# Designing a minibinder against LeuO

The surface this minibinder covers on LeuO, an HTH-type transcriptional regulator from Pseudomonadota, is largely hydrophobic. Leucines near the N terminus, a phenylalanine and one face of a long helix form the patch, with charged and polar side chains around its rim.

Target sequence: MTDLCKLDLNLLKAFVVLLDECNVSRSAQRLSVTQPAMSGILNRLRESFNDPLFVRVQHGMQPTDRAIELGKIARQILTDTPLSTNTPQQAGCLK

Starting binder, 90 residues: SPADVFTEAEVEANVKELMKFVADMPELKRAVKRLLKQGTSIMDIVEVLHLVFIEMAKYSKELAKLAKSFRKFYKRVKKRYKRKMKKLLN

Predicted starting complex, target first:
């Protein structure tokens, strides 16, 4: 019934981008959102997963073990479902 | 990994119920089946899918109704998971 190609999984995509960058400012740039908006997204993810997901370290932020585990699942879902308005068709060679 | 505290029968029951939620979503169904084959904990799969269903709810009343049902399932699985983890720590 539902065509997932029309869905925009902004929170899930943002989670994966945060895991890739481990940096709120760079994540905001990659998603074309403001830094306050990205911080708000991170807060929503923290509430949803009931985990800090990232903790501050001397040179930025580091994912928790929980975030790494959940991230593997998030990446698989995004890989198998060609979602998001920012997904060019050619980028989607299966990997 | 040995992260799944559920018995095989409990996992099978949870999977059967989970698959009803993704029955009409072939891409998501495929992702879930792949994760299960890889040995991924049913609790972790349901945790991430809860986020997916929250996002889905934005698109129609039908999807919002489905997401509400999924949240009930998610809370049930999470409650049993927490209870089993508490027993293991004692």
């Amino acid at each position: 019934m539902t065509d997932l190609c029309k869905l925009d999984l902004n929170l899930l995509k943002a989670f994966v981008v945060l895991l890739d960058e481990c940096n709120v400012s760079r994540s905001a740039q990659r998603l074309s959102v403001t830094q306050p908006a990205m911080s708000g997204i991170l807060n929503r993810l923290r509430e949803s997963f009931n985990d800090p997901l990232f903790v501050r370290v001397q040179h930025g932020m580091q994912p928790t073990d929980r975030a790494i585990e959940l991230g593997k699942i998030a990446r698989q879902i995004l890989t198998d479902t060609p979602l998001s308005t920012n997904t060019p068709q050619q980028a989607g060679c299966l990997k | 990994s040995p992260a799944d505290v559920f018995t095989e029968a409990e996992v099978e029951a949870n999977v059967k119920e989970l698959m009803k939620f993704v029955a009409d979503m072939p891409e998501l169904k495929r992702a879930v089946k792949r994760l299960l084959k890889q040995g991924t904990s049913i609790m972790d799969i349901v945790e991430v899918l809860h986020l997916v269903f929250i996002e889905m709810a934005k698109y129609s009343k039908e999807l919002a109704k489905l997401a509400k049902s999924f949240r009930k399932f998610y809370k049930r699985v999470k409650k049993r998971y927490k209870r089993k983890m508490k027993k293991l720590l004692n």

Structures and binding effects alike are computed, with no experimental measurements behind them.

At the start, the binder's helix 2 lays L28, A31 and L35 along target I73, Q76, I77 and D80. Its helix 3 runs from D44, beside target R66, through V48 and L51, over target L70, F49, L11 and L12, to M56 and Y59 near target L7. Each variant is made from the best design so far, the incumbent, and compared with it.

## A31G

A31G is predicted to diminish binding. The binder's alanine rests against target I77 and D80, whereas glycine only grazes D80. Losing the methyl group probably leaves a small gap, and glycine also tends to destabilize a helix.

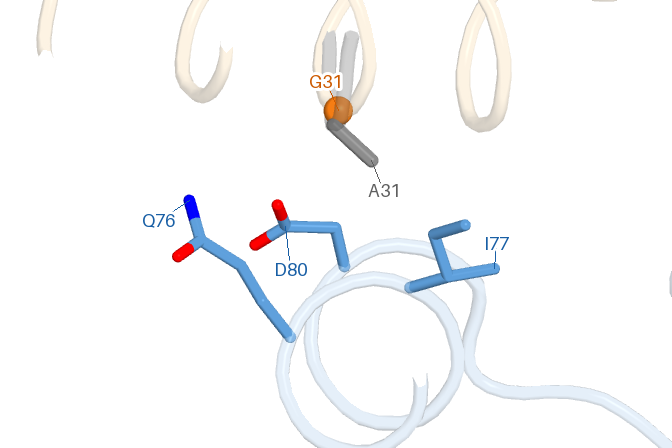
A31G beside target Q76, I77 and D80, with the old side chain gray, the new one orange and target residues blue, as in all the close-ups. These views use one predicted model apiece and draw its polar contacts as dashes; the description keeps to bonds found in a majority of the models.

## R30M/A31L

Pairing R30M with A31L gives a large predicted loss. Binder R30 only brushes target D80, and methionine makes no lasting contact. Leucine at 31 keeps target I77 but trades D80 for T81, while binder R34 loses its packing with target Q76. Crowding at 31 and the removal of a positive charge near D80 could both contribute.

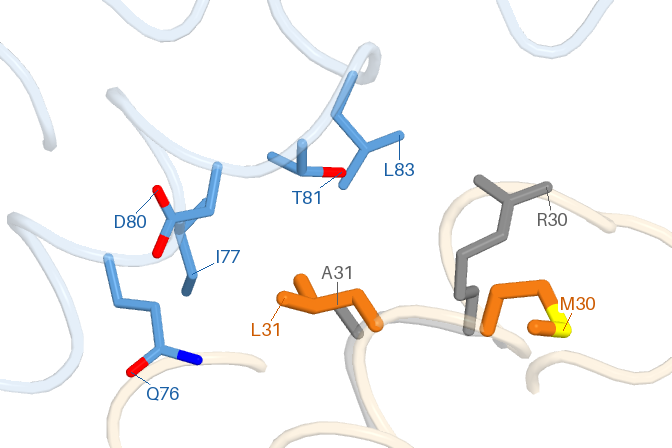
R30M/A31L near target Q76, I77, D80 and T81.

## L35F

With L35F, predicted affinity is lower. Phenylalanine keeps the leucine's contacts with target I73 and Q76 and also reaches I77, but binder A31 loses both I77 and D80. The ring may be propping that part of helix 2 away from the target.

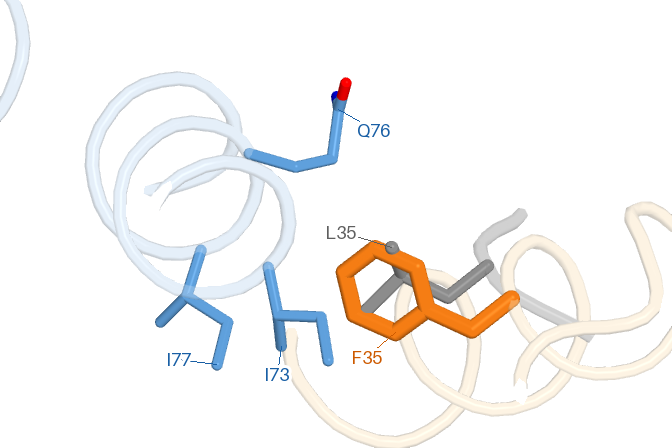
L35F against target I73, Q76 and I77.

## L35Q/E55I

L35Q/E55I is predicted to diminish binding sharply, and the complex cannot be modelled reliably. Originally, binder L35 lies against target I73 and Q76, and binder E55 against target L11. A polar amide seems a poor partner for I73, but without a trustworthy structure neither mutation can be singled out.

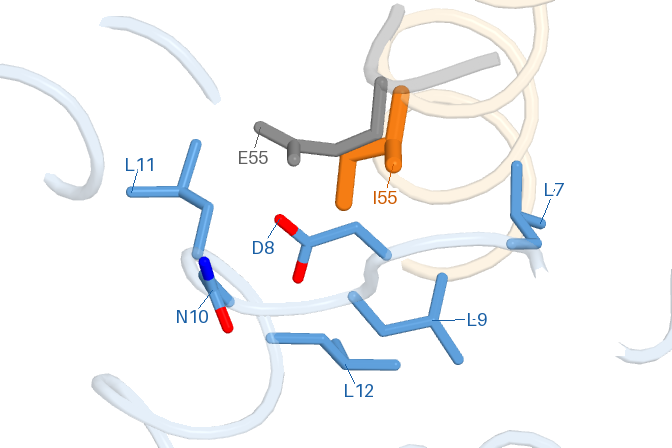
E55I near target L7, D8, L9, N10, L11 and L12.

## E27G

E27G brings a predicted gain and becomes the incumbent. The binder's glutamate leans on target T81, and glycine hardly reaches either T81 or D80. Binder R30, however, now settles against D80 and hydrogen-bonds to its backbone. Removing an acidic side chain near that aspartate plausibly eases repulsion and frees the arginine to engage it.

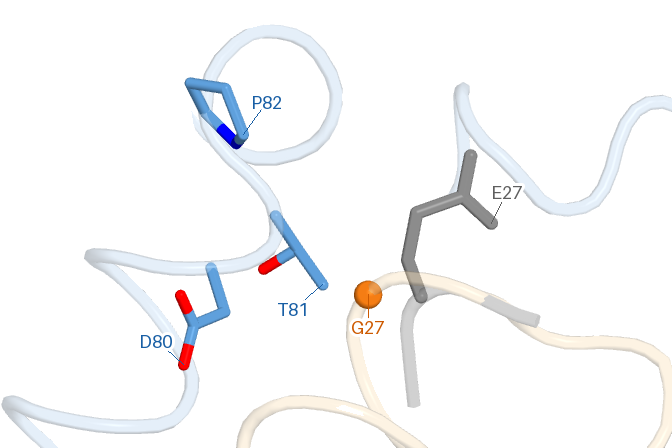
E27G beside target D80, T81 and P82.

## M56R

M56R leaves predicted affinity essentially unchanged, so E27G stays the incumbent. Methionine contacts target L7, while arginine reaches instead to target L94, near the C terminus, and hydrogen-bonds to its backbone. Binder Y59 also loses L7, and the new contacts may simply offset the old.

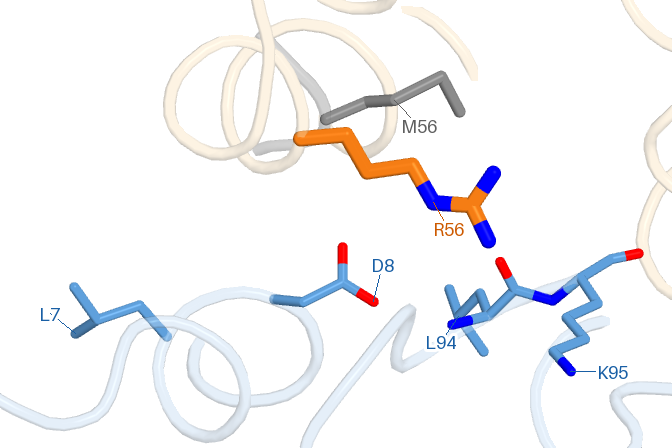
M56R with target L7, D8, L94 and K95.

## L51R/K58L

The combination L51R/K58L produces a predicted loss. Arginine at 51 keeps target F49 and hydrogen-bonds to target S48, but gives up the leucine's contact with target L11. Leucine at 58 removes a positive charge near target R44 and finds no regular partner. A charge placed on the hydrophobic patch is the likelier cost, though the two mutations are not separated.

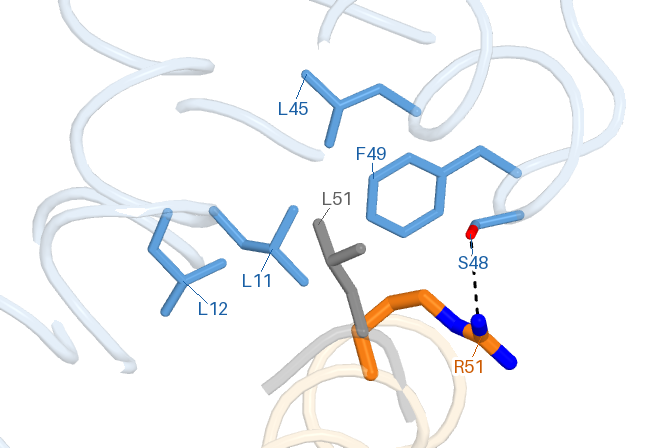
L51R among target L11, L12, L45, S48 and F49.

## L51V

L51V is predicted to be about neutral and is not kept. Valine touches target L11 and F49 just as leucine does, and binder V48 picks up target L12. A shorter aliphatic side chain appears sufficient here.

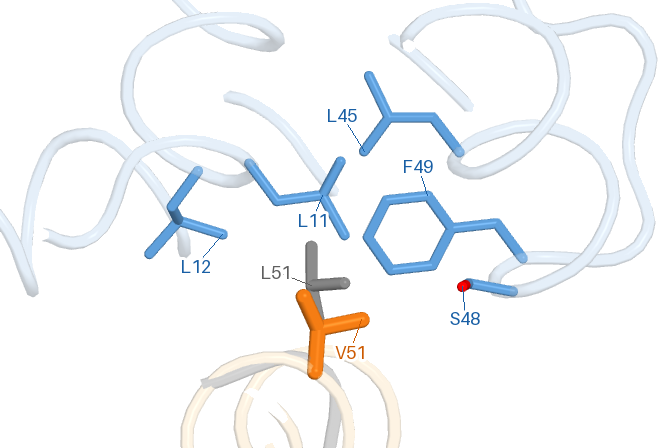
L51V among target L11, L12, L45, S48 and F49.

## D44S

Predicted binding hardly moves with D44S, and the aspartate stays. Binder D44 forms a salt bridge with target R66 but also sits near the like charge of target E69. Serine hydrogen-bonds to both, so giving up an attraction along with a repulsion may be an even trade.

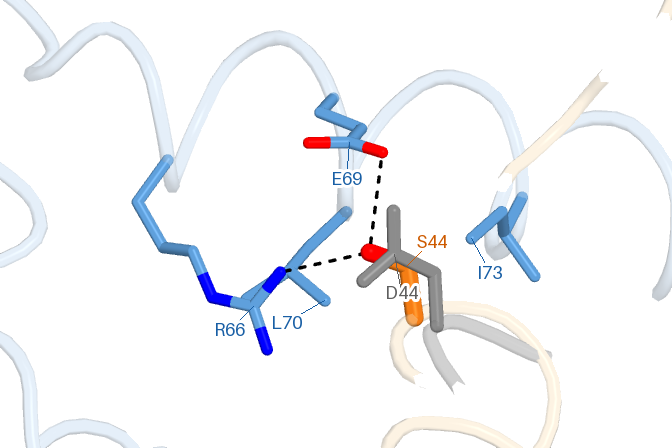
D44S near target R66, E69, L70 and I73.

## M56K

M56K also makes no appreciable predicted difference and is set aside. Lysine holds no persistent contact, and target L7 loses both the methionine and binder Y59. Those contacts with L7 seem to contribute little in this incumbent.

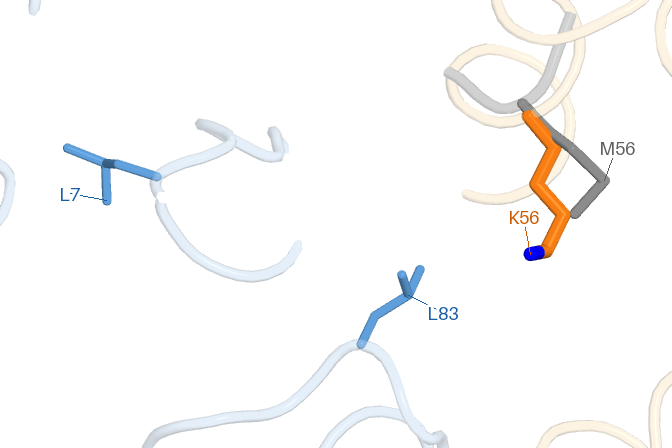
M56K with target L7 and L83.

## V48I

For V48I, predicted affinity is much lower. The binder's valine sits against target L70 and I73, and isoleucine extends that reach to L12, F49, A74 and I77, while binder E47 loses target L70. The added contacts do not explain the loss. One possibility is that the extra carbon overfills a snug site in the middle of the interface.

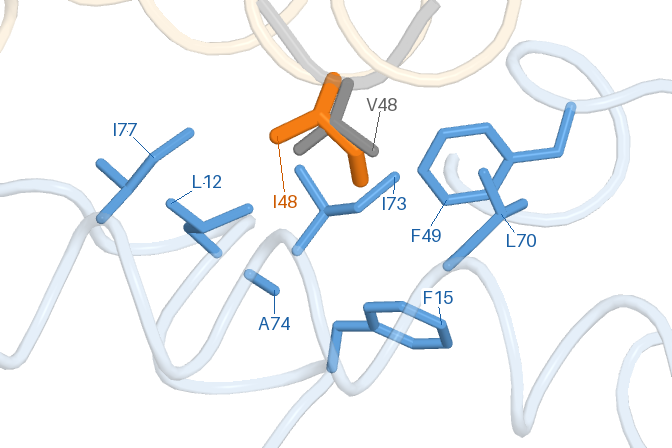
V48I surrounded by target L12, F49, L70, I73, A74 and I77.

## L51I

L51I is predicted to bind about as well as the incumbent, which remains E27G. Isoleucine retains target L11 and F49 and adds S48. Together with the valine result, this suggests that binder position 51 accepts aliphatic side chains of several shapes.

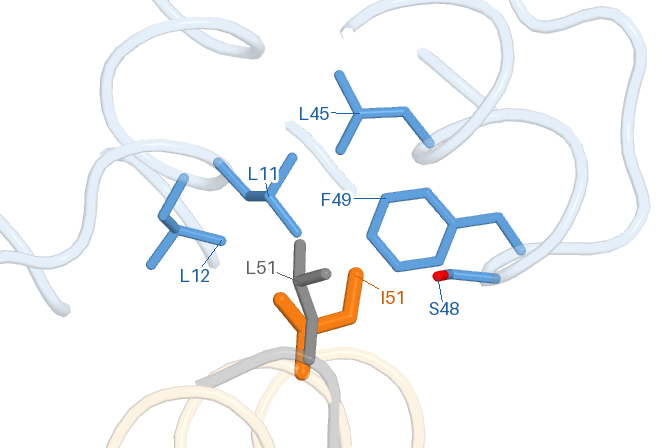
L51I among target L11, L12, L45, S48 and F49.

## L28W

A predicted loss follows from L28W. The binder's leucine contacts target I77, but tryptophan leaves it for target L9 and T81, and binder R30 no longer lies against target D80. The indole is probably too bulky to take the leucine's place.

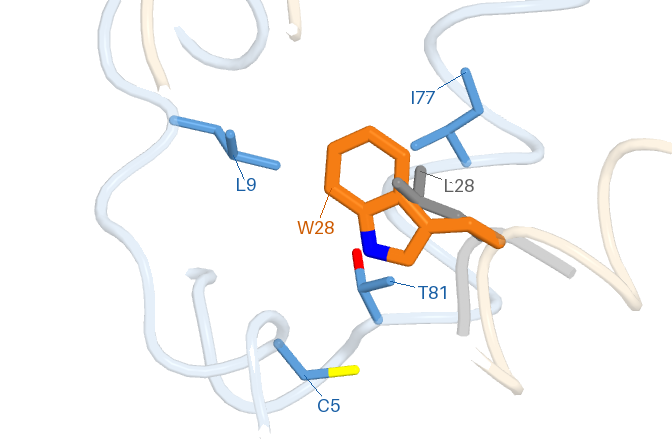
L28W near target C5, L9, I77 and T81.

## R34Q/E47I

R34Q/E47I is predicted to boost binding and joins E27G in the new incumbent. Glutamine at 34 keeps the contact with target Q76 but gives up the salt bridge to target D80. Isoleucine at 47 keeps target F49 and loses L70, which binder D44 now touches. Farther along, binder E55 gains target L9 and a hydrogen bond to the backbone of target N10. Replacing a carboxylate beside F49 with a hydrophobic group makes chemical sense, but the credit belongs to the pair.

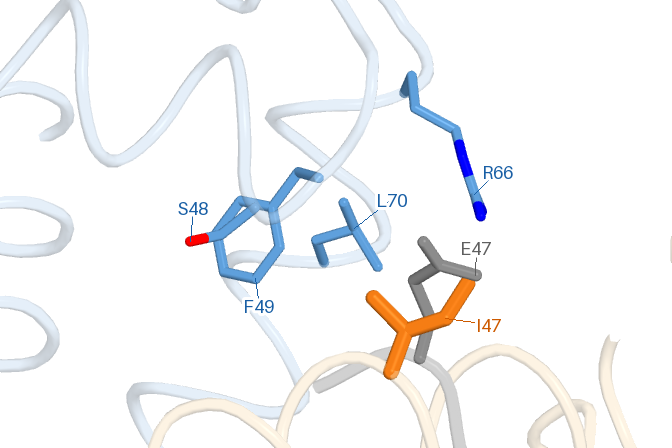
E47I beside target S48, F49, R66 and L70.

## M56Q

Predicted affinity is higher with M56Q, which is carried forward. In the preceding incumbent, methionine only skims target D8. Glutamine fits against target L7 and D8 and hydrogen-bonds to the D8 backbone. Binder V48 and V52 gain target L12, although binder E55 loses its backbone hydrogen bonds to the target. The neutral amide may suit this exposed loop in a way that arginine and lysine do not, though those were tried on an earlier incumbent.

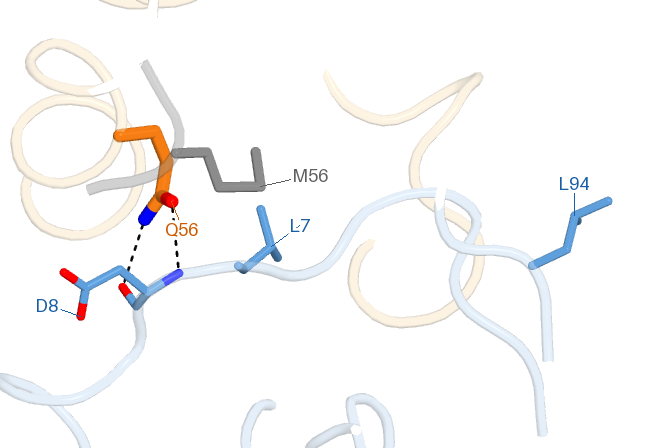
M56Q with target L7, D8 and L94.

## P26S/L35F

P26S/L35F carries a large predicted loss. Neither proline nor serine at binder position 26 makes sustained contact with the target. Phenylalanine at 35 again adds target I77 to I73 and Q76, while binder A31 loses target Q76 and binder R30 loses its packing and salt bridge with target D80. This echoes the disturbance of helix 2 seen with L35F alone, though P26S may add to it.

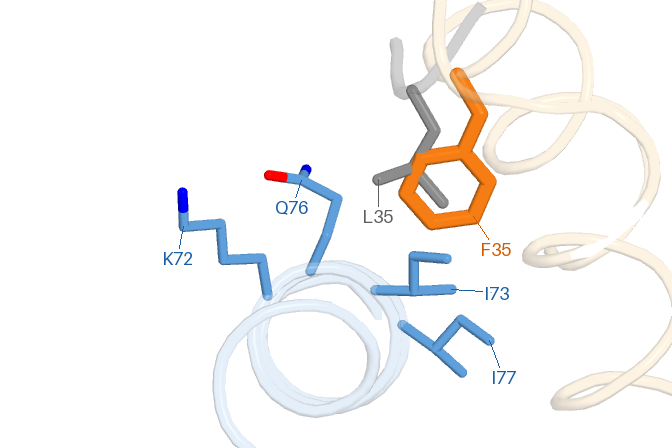
L35F near target K72, I73, Q76 and I77.

## M25V/L35Y

With M25V/L35Y, predicted affinity falls steeply and no dependable binding arrangement emerges. In the incumbent, binder M25 scarcely reaches target L7, while binder L35 covers target I73 and Q76. Tyrosine might crowd the site as phenylalanine seems to, but there are no reliable contacts to check, and M25V could share the cost.

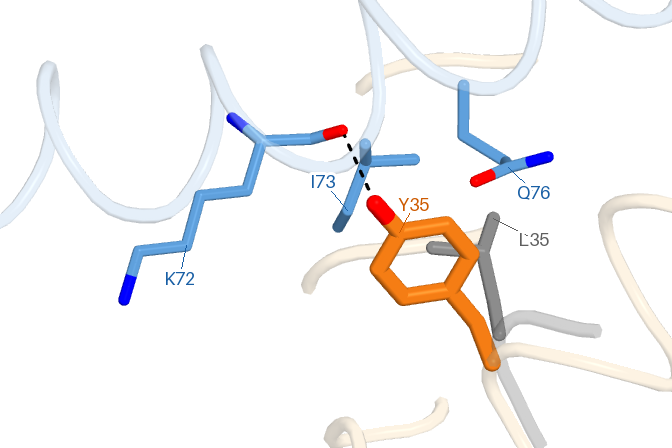
L35Y near target K72, I73 and Q76.

## A31L

On its own, A31L is predicted to diminish binding. Leucine touches the same target residues as alanine, Q76, I77 and D80, but its neighbours give way. Binder L28 loses target I77, and binder R30 loses its packing and backbone hydrogen bond with target D80. With glycine also unfavorable, alanine looks like the size that lets helix 2 sit close.

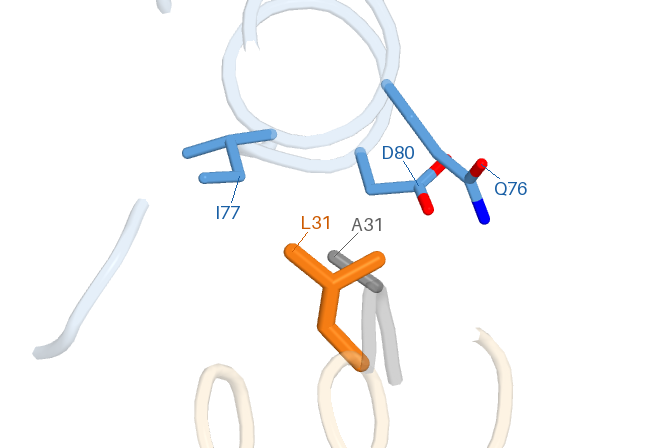
A31L against target Q76, I77 and D80.

## The resulting design

The best design overall is E27G/R34Q/E47I/M56Q. Its predicted binding is far stronger than that of the starting design, and its interface is modelled with confidence.

Final sequence: SPADVFTEAEVEANVKELMKFVADMPGLKRAVKQLLKQGTSIMDIVIVLHLVFIEQAKYSKELAKLAKSFRKFYKRVKKRYKRKMKKLLN

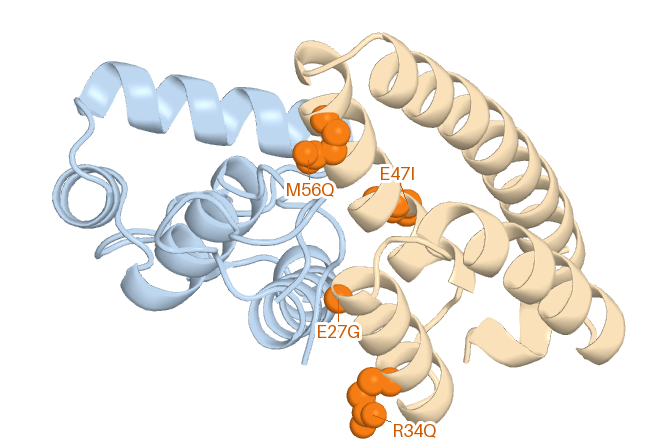
The whole final complex, with the target pale blue, the binder pale orange and side chains that differ from the start as orange spheres.

## What LeuO wants from a binder

The predictions favor a closely fitted aliphatic core. On the binder's helix 2, that means leucine at 28 against target L7 and I77, alanine at 31 against target Q76, I77 and D80, and leucine at 35 over target I73 and Q76. On helix 3, it means valine at 48 among target L12, F49, L70 and I73. Binder position 51, over target L11 and F49, is more forgiving and takes leucine, valine or isoleucine.

At the rim, the models favor glycine over glutamate at binder position 27, with binder R30 engaging target D80, and glutamine at 56, bonded to the backbone of target D8. Glutamine at 34 beside target Q76 and isoleucine at 47 beside target F49 are favored as a pair. Position 44, facing target R66 and E69, accepts aspartate or serine.

The main thing to avoid is extra bulk in the core. Larger side chains at binder positions 28, 31, 35 and 48 all lower predicted affinity, even when they touch more of the target. Glycine at 31 is also disfavored, and a charge at 51 or a polar residue at 35 is suspect, though each of those two was tried only alongside another mutation.